Substitutions in a minibinder against a DUF6194 protein

The target is a DUF6194 domain-containing protein from Alphaproteobacteria.

Target sequence: MTSPDALPVDELIARITTAFPDLAPQPAWGEVTFYYNPGGRLRRGTYVCTIKERDGPNDRASRLDRPGVYRLNFGLPRPDYLERFGPPPPRPAKGRVIEGEHDFTALDRLMPHPVYGWMGWVAILNPSRPSVEALTPLLALSHAKAAAAFARRTA

Starting binder sequence: MEVKINLKAPPEELYNQFIDLVEYLHEEYGDEGISSEEDVFELHKFIDLKLEESEGDPKAFAEEVIDEILEYLNEKMRKEFKEFII

Predicted starting complex, target first:
């Protein structure tokens, strides 16, 4: 890892957990998913974002198995996705990535999620501090959506 | 429009049926089914993972996926869920 402005993954995790209340991180092999789950009332909670540090069998386009490389993933509100990327592409075949001219290995550049961009999901590898600051309001919207979904599922 | 899960289907066919069912429960039932895009995303991710973890046992695959889908549904839809199984 040679990007001088990238946040260490532990610092990004600390920022997310400090900024957004009621998170219940769920670690798995090679990734952590941040769920909203106050009181532990759901088995896992409602999705906010994922930090992925290793390639999975169906998600290898970002080459996350490089030392120090990680990817922050989350859903983008539809107007923000459309403004940045246009309409989402069609769903790819299993094991493939979305259509289009994308460099899924680029650091510090918001991009459609390689596998789930068809659903309006985005990703960024090793974001810089200014990039994290710019993305924080979008993560706040994801947190708010997760809280609303939680309320519906626990009502 | 008919979305049914055939429990005797091979795992790849079951996979597509479950993907179709999750999208159907979101698109056609809205808040009465799978109410958010985040839940759809989580279920797609879960189903992708479980197919890969399958040892060629479609019953075990289907049981795990059904149990997961039911976690996203309200009590009324859980009672009606058997209508999608053949």
């Amino acid at each position: 890892m040679t990007s001088p402005d990238a946040l260490p993954v532990d610092e990004l995790i600390a920022r997310i957990t400090t900024a957004f209340p009621d998170l219940a991180p769920q670690p798995a092999w090679g990734e952590v998913t941040f769920y909203y789950n106050p009181g532990g009332r759901l088995r896992r909670g409602t999705y906010v974002c994922t930090i992925k540090e290793r390639d999975g069998p169906n998600d290898r386009a970002s080459r996350l198995d490089r030392p120090g490389v990680y990817r922050l993933n989350f859903g983008l509100p539809r107007p923000d996705y459309l403004e940045r990327f246009g309409p989402p592409p069609p769903r790819p075949a299993k094991g493939r990535v979305i259509e289009g001219e994308h460099d899924f290995t680029a650091l510090d550049r918001l991009m459609p999620h390689p596998v789930y961009g068809w659903m309006g999901w985005v990703a960024i590898l090793n974001p810089s501090r200014p990039s994290v600051e710019a993305l924080t309001p979008l993560l706040a919207l994801s947190h708010a959506k997760a809280a609303a979904a939680f309320a519906r599922r626990t009502a | 429009m008919e979305v049914k899960i055939n429990l005797k289907a091979p795992p790849e066919e079951l996979y597509n049926q479950f993907i179709d069912l999750v999208e159907y429960l979101h698109e056609e039932y809205g808040d009465e089914g799978i109410s958010s895009e985040e839940d759809v995303f989580e279920l797609h991710k879960f189903i992708d993972l479980k197919l890969e973890e399958s040892e060629g046992d479609p019953k075990a695959f289907a049981e795990e996926v059904i149990d997961e889908i039911l976690e996203y549904l309200n009590e009324k839809m859980r009672k009606e869920f058997k209508e999608f199984i053949i």

All structures and outcomes here are computed rather than measured, with each change judged by how its predicted interface scores.

Problem 1. In the starting binder, Tyr15 of helix 1 rests against target Lys94. On helix 2, Glu42 hydrogen-bonds to target Tyr35 and lies against Tyr47, while Glu52 touches target Pro57 and pairs with Lys94. How does p.Tyr15Phe/p.Glu42Pro/p.Glu52Tyr compare with the parent, meaning the best design so far?

Solution. It scores far below the parent and has no reliable pose. Proline may distort helix 2, and two carboxylates disappear, but the causes cannot be separated.

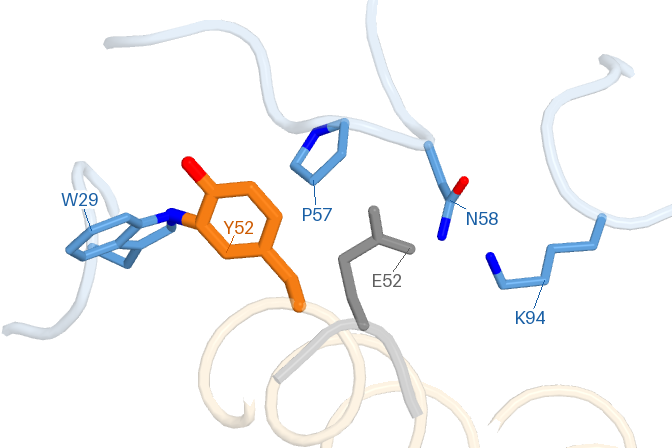
Binder p.Glu52Tyr near target Trp29, Pro57, Asn58 and Lys94, with the old side chain gray, the new one orange and target residues blue. In every panel, a dashed line is a polar contact in that particular model; a bond that most other predictions lack is treated as absent in the text.

Problem 2. Binder Gly30, in a loop, has no lasting contact, while Phe41 of helix 2 nestles against target Tyr47, Tyr116, Met119 and Trp121. What does p.Gly30Lys/p.Phe41Glu do?

Solution. The variant scores below the parent, with its placement uncertain. Loop flexibility and aromatic packing change together, so this trial alone implicates neither.

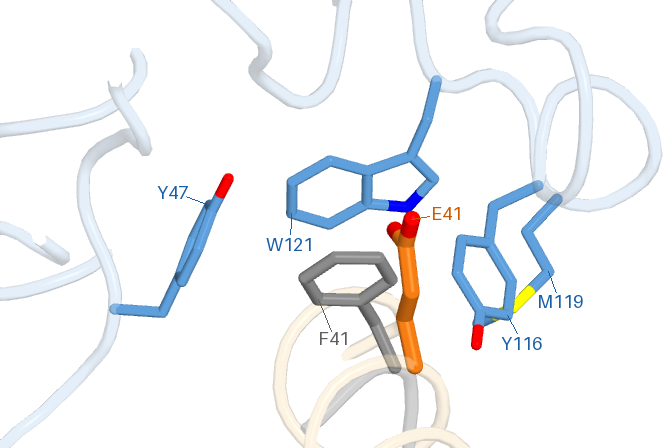
Binder p.Phe41Glu laid onto the parent's pose, with target Tyr47, Tyr116, Met119 and Trp121.

Problem 3. Binder His44, on helix 2, leans on target Trp118, and binder Tyr15 on target Lys94. How does p.Tyr15Phe/p.His44Tyr fare?

Solution. It scores below the parent, without a dependable pose. The missing hydroxyl at 15 or the larger ring at 44 could be responsible.

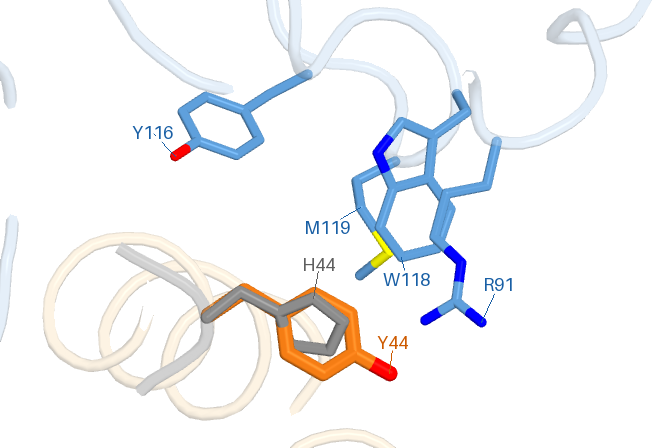
Binder p.His44Tyr with target Arg91, Tyr116, Trp118 and Met119.

Problem 4. Binder Asp31, in the loop before helix 2, only grazes target Arg152. What follows from p.Asp31Ser?

Solution. The design scores below the parent and cannot be placed with confidence. So faint a contact explains little, though aspartate may help shape the loop.

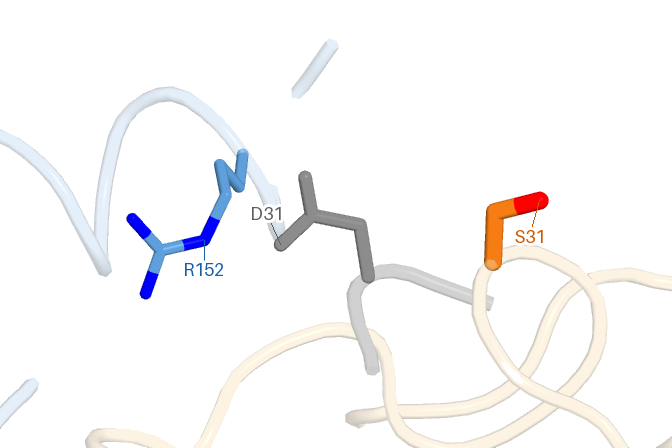
Binder p.Asp31Ser with target Arg152.

Problem 5. Binder loop residue Ser35 hydrogen-bonds to target Arg152. Binder Glu38, on helix 2, lies against target Tyr47 and Trp121 and pairs with Lys145, and binder Glu42 bonds to target Tyr35. What is the effect of p.Ser35Thr/p.Glu38Met/p.Glu42Arg?

Solution. This variant scores far below the parent, and no trustworthy pose emerges. Removing two acids and adding an arginine probably suits this basic surface poorly, though no substitution is isolated.

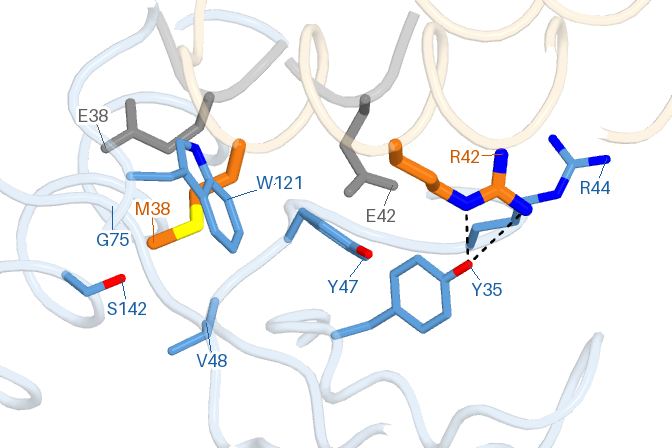
Binder p.Glu38Met/p.Glu42Arg near target Tyr35, Arg44, Tyr47 and Trp121.

Problem 6. Binder Glu68, on helix 3, forms salt bridges with target Arg43 and Arg44. Where does p.Glu68Arg land?

Solution. It scores below the parent, with an unsettled pose. The likely reason is that attraction to two arginines becomes repulsion.

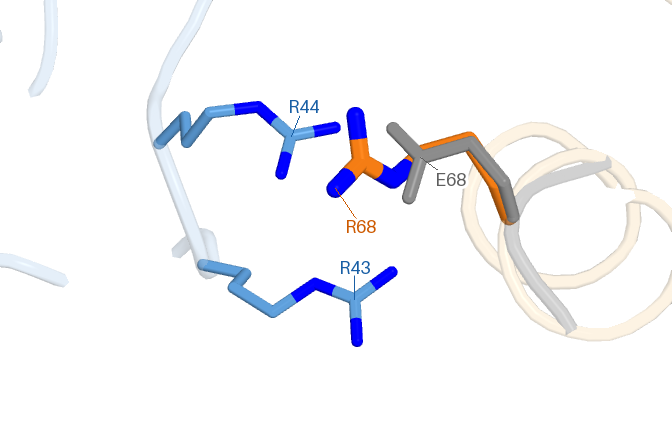
Binder p.Glu68Arg laid onto the parent's pose, with target Arg43 and Arg44.

Problem 7. Binder loop residues Asp31 and Ser36 brush target Arg152, with Ser36 also near Ala149. Binder Asp67, on helix 3, just reaches target Arg43. What does p.Asp31Gln/p.Ser36Val/p.Asp67Gly bring?

Solution. The result scores below the parent and lacks a clear pose. Two negative charges go, and glycine may weaken helix 3, but their shares are unknown.

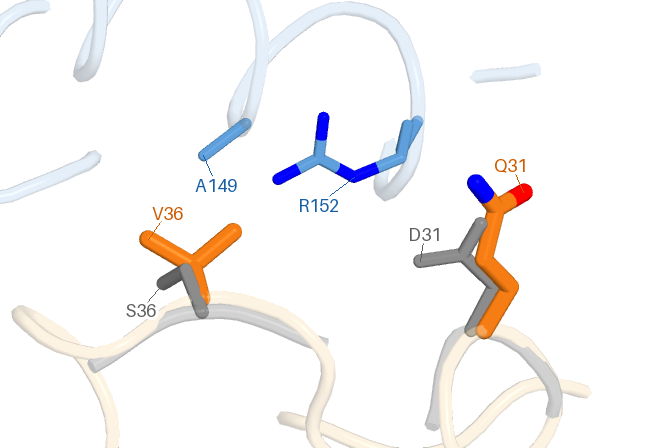
Binder p.Asp31Gln/p.Ser36Val laid onto the parent's pose, with target Ala149 and Arg152.

Problem 8. Binder Phe41 still sits against target Tyr47, Tyr116, Met119 and Trp121. What does p.Phe41Glu do alone?

Solution. It scores above the parent and is carried forward. The binder shifts, and its Glu41 pairs with target Arg78 while lying against Trp118 and Met119. Binder His44 gains a hydrogen bond to target Arg91, and binder Asp39 trades target Arg153 for Arg152, although binder Glu42 loses its bond to target Tyr35. Glutamate probably works because its carbon chain can pack while its tip reaches a positive charge. This also points to p.Gly30Lys as the liability in trial 2.

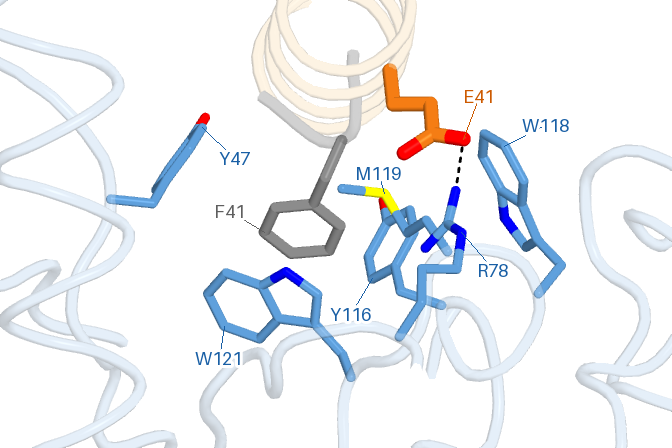
Binder p.Phe41Glu with target Tyr47, Arg78, Tyr116, Trp118, Met119 and Trp121.

Problem 9. In the new parent, binder Asp31 makes no persistent contact with the target. How does p.Asp31Glu compare?

Solution. It scores far below the parent. Binder Glu31 makes no lasting contact either, but binder His44 leaves target Arg91 for Trp118, and binder Glu71 loses its salt bridge to target Arg153. Any effect seems indirect, and local contacts do not explain it.

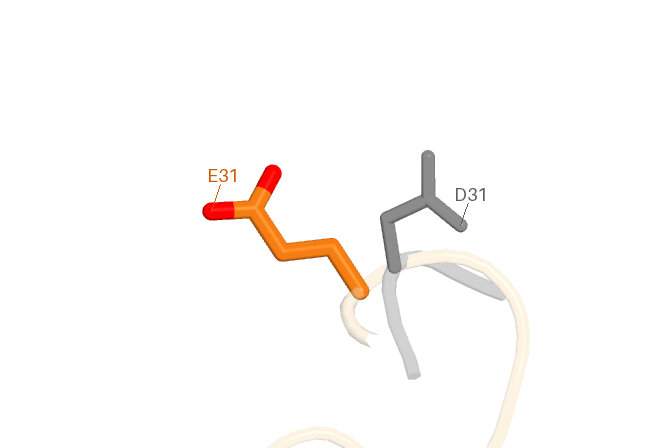
Binder p.Asp31Glu, with no target residue close enough to draw.

Problem 10. Binder Ile19, on helix 1, grazes target Arg91, and binder Glu53, on helix 2, grazes target Ala28. What comes of p.Ile19Met/p.Glu53Asn?

Solution. The pair scores far below the parent, leaving the pose in doubt. These marginal contacts do not account for such a drop.

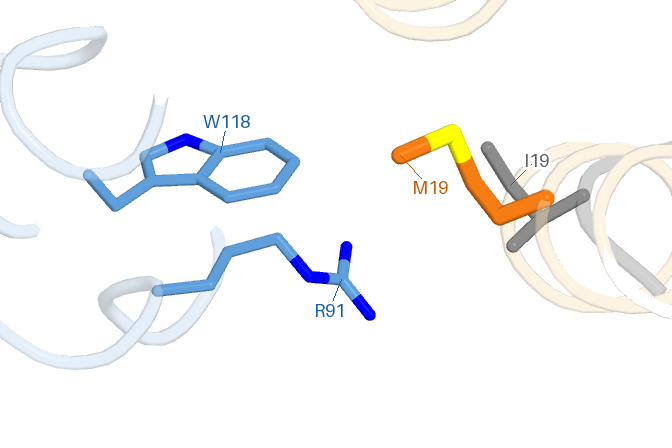
Binder p.Ile19Met with target Arg91 and Trp118.

Problem 11. Binder Ile19 lies at the edge of contact with target Arg91. What happens with p.Ile19Tyr?

Solution. The design scores far below the parent. Binder Tyr19 packs against and hydrogen-bonds to target Arg91, but binder His44 stops packing there and binder Asp48 loses its salt bridge to it. Binder Glu52 also comes near the like-charged target Glu31, while pairing with target Lys52. Tyrosine seems to take the arginine from more useful partners.

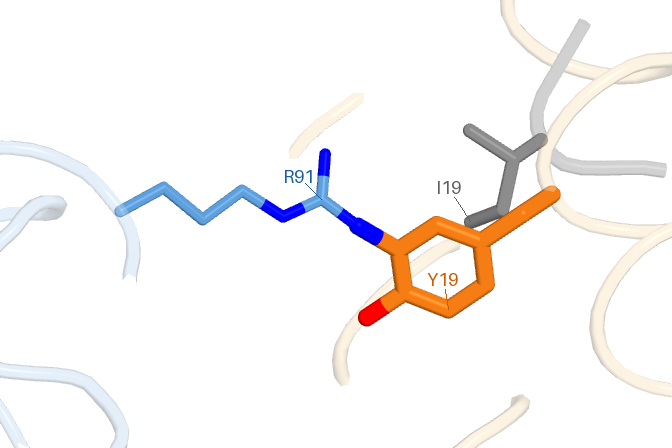
Binder p.Ile19Tyr with target Arg91.

Problem 12. Binder Glu41 pairs with target Arg78 and touches Trp118 and Met119, while binder Glu64, on helix 3, pairs with target Arg44. How does p.Glu41Ser/p.Glu64Gln fare?

Solution. It scores far below the parent and yields no reliable pose. Neither neutral replacement can form a salt bridge, which plausibly explains the combined loss.

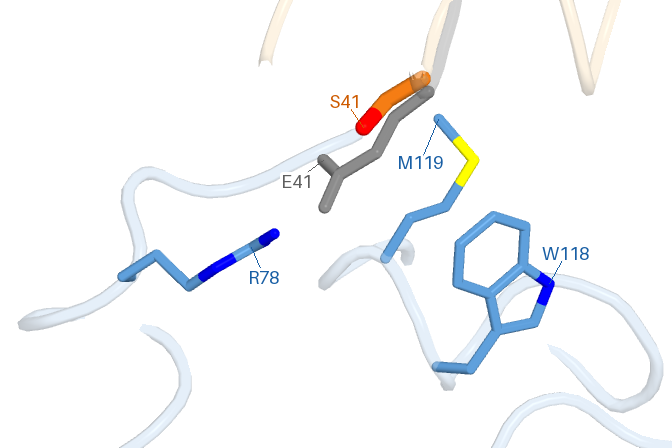
Binder p.Glu41Ser laid onto the parent's pose, with target Arg78, Trp118 and Met119.

Problem 13. Neither binder Glu2, near the amino terminus, nor Glu63, on helix 3, keeps contact with the target. What does p.Glu2Lys/p.Glu63Lys do?

Solution. It scores above the parent, and both substitutions are kept. Neither lysine engages the target, so contacts offer no explanation. Better charge balance within this acidic binder is one possibility.

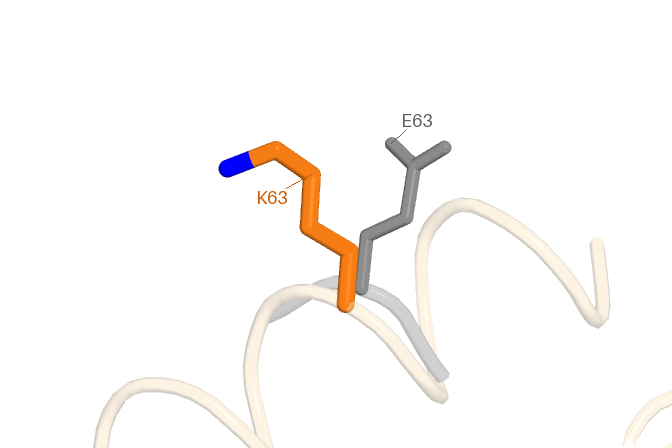
Binder p.Glu63Lys, with no target residue close enough to draw.

Problem 14. Binder Ser35 now brushes target Arg152, while binder Glu38 pairs with that arginine and rests on target Lys145. What is the outcome of p.Ser35Thr/p.Glu38Tyr?

Solution. The variant scores far below the parent. The pose moves, leaving binder Thr35 without steady contact and binder Tyr38 against target Trp29 and Pro57. Binder Glu41 loses target Arg78, and binder His44 its bond to target Arg91. Glu38 may help hold the binder in register, but here, as in trial 5, it changes alongside Ser35.

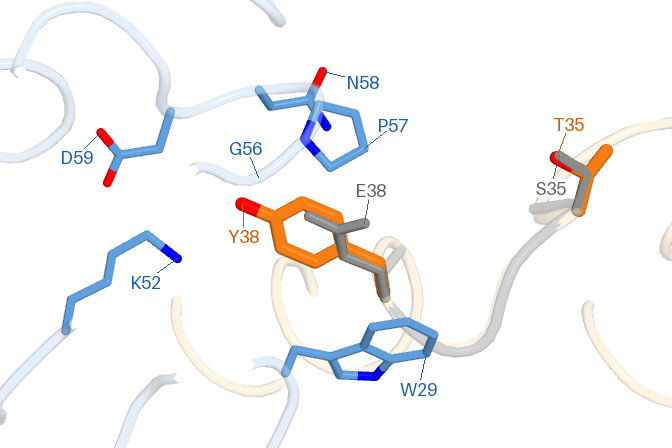
Binder p.Ser35Thr/p.Glu38Tyr, the old binder laid onto the new pose, with target Trp29, Lys52, Pro57 and Asn58.

Problem 15. Binder Asp31 has no steady partner, and binder His44 packs against and hydrogen-bonds to target Arg91. Binder Lys50, on helix 2, sits near the like-charged target Arg44. How does p.Asp31Glu/p.His44Leu/p.Lys50Ala compare?

Solution. It scores above the parent, and all three substitutions go forward. Binder Leu44 fits against target Arg91 and Trp118. Binder Ala50 grazes target Trp29, against which binder Phe46, Leu49 and Glu53 now pack, although some contacts go, including binder Ser36's hydrogen bond to target Arg152. Relieved repulsion and added nonpolar packing are plausible causes, but neither is isolated. Binder Glu31 still has no steady contact and, given trial 9, may simply be tolerated here.

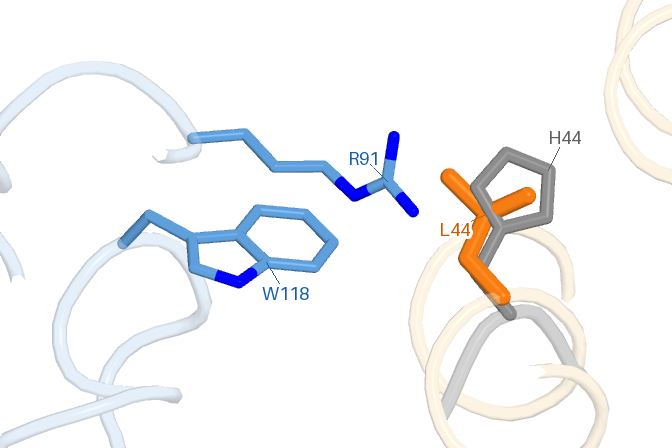
Binder p.His44Leu with target Arg91 and Trp118.

Problem 16. Binder Glu52 rests on target Pro57, and binder Glu53 on target Trp29. What does p.Glu52Pro/p.Glu53Ile change?

Solution. It scores about level with the parent, which is retained. The pose is different, with binder Pro52 lacking steady contact and binder Ile53 just reaching target Met119. The tie therefore says little about whether these residues suit the parent's pose.

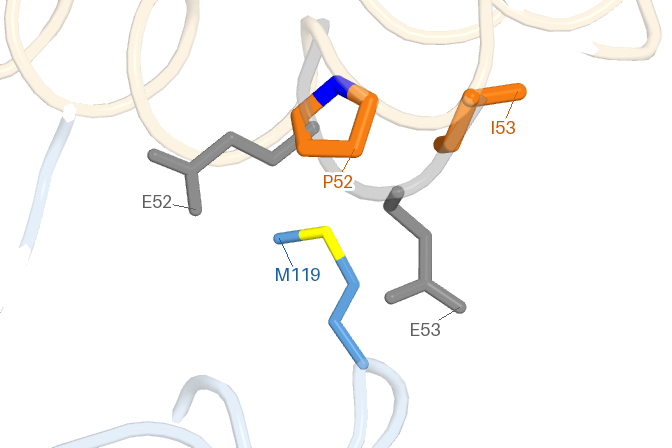
Binder p.Glu52Pro/p.Glu53Ile, the old binder laid onto the new pose, with target Met119.

Problem 17. On binder helix 2, Phe46 lies against target Trp29 and Arg44, while Asp48 pairs with target Arg91 and hydrogen-bonds to Tyr116. What follows from p.Phe46Arg/p.Asp48Tyr?

Solution. The design scores far below the parent. In a shifted pose, binder Arg46 sits close to target Arg43 and Arg44, and binder Tyr48 keeps only packing against target Tyr116. Binder Tyr15 loses target Arg91 and Lys94. Repulsion and lost polar bonds could both contribute.

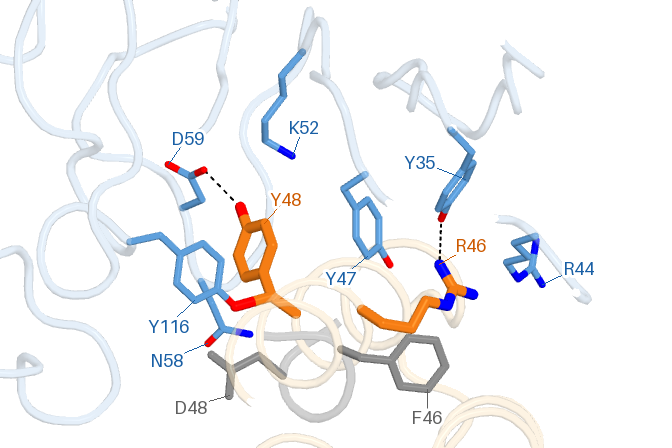
Binder p.Phe46Arg/p.Asp48Tyr near target Tyr35, Arg44, Tyr47 and Tyr116.

Problem 18. Binder Glu53 lies against target Trp29. How does p.Glu53Lys fare?

Solution. It scores below the parent. Binder Lys53 still touches target Trp29, but binder Leu44 and Asp48 lose their packing and salt bridge, respectively, with target Arg91. A few contacts form elsewhere, including with target Tyr47. The charge reversal may disturb how helix 2 sits, though the local contact does not show why.

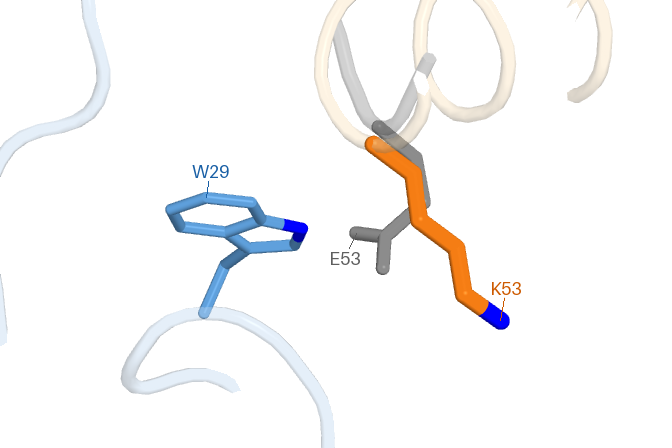
Binder p.Glu53Lys with target Trp29.

The best design comes from trial 15 and carries p.Glu2Lys/p.Asp31Glu/p.Phe41Glu/p.His44Leu/p.Lys50Ala/p.Glu63Lys. It scores far above the starting binder, and its interface is predicted with confidence.

Final binder sequence: MKVKINLKAPPEELYNQFIDLVEYLHEEYGEEGISSEEDVEELLKFIDLALEESEGDPKAFAKEVIDEILEYLNEKMRKEFKEFII

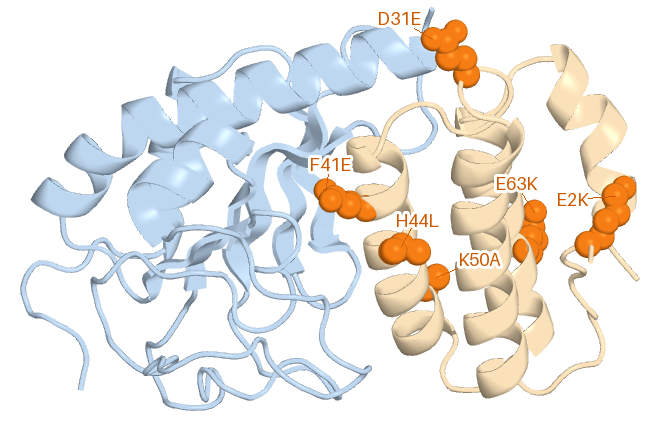
The final complex, with the target pale blue, the binder pale orange and side chains that differ from the start as orange spheres.

The predictions favor a binder that meets this target's arginines with acids. On binder helix 2, Glu41 pairs with target Arg78, Asp48 with Arg91, Glu38 and Asp39 with Arg152, and Glu42 with Lys145 and Arg153. On binder helix 3, Glu64 and Glu68 pair with target Arg43 and Arg44, and Glu68 and Glu71 with Arg153. Single substitutions support glutamate at binder positions 41, 53 and 68; the case for the other acids rests on combined changes or modelled contacts.

Among these charges, the predictions favor nonpolar packing: binder Leu44 against target Trp118 and Arg91, and binder Phe46 and Leu49 against target Trp29, with a small neutral residue at 50. Binder Tyr15 and Tyr72 add rings that also hydrogen-bond, to target Arg91 and Arg153 respectively.

They disfavor positive side chains facing target Arg43 and Arg44, the loss of paired acids, and a bulky residue at binder position 19 that competes for target Arg91. Lysines away from the interface are accepted at binder positions 2 and 63, but the loop around binder positions 30 and 31 calls for caution despite making little contact.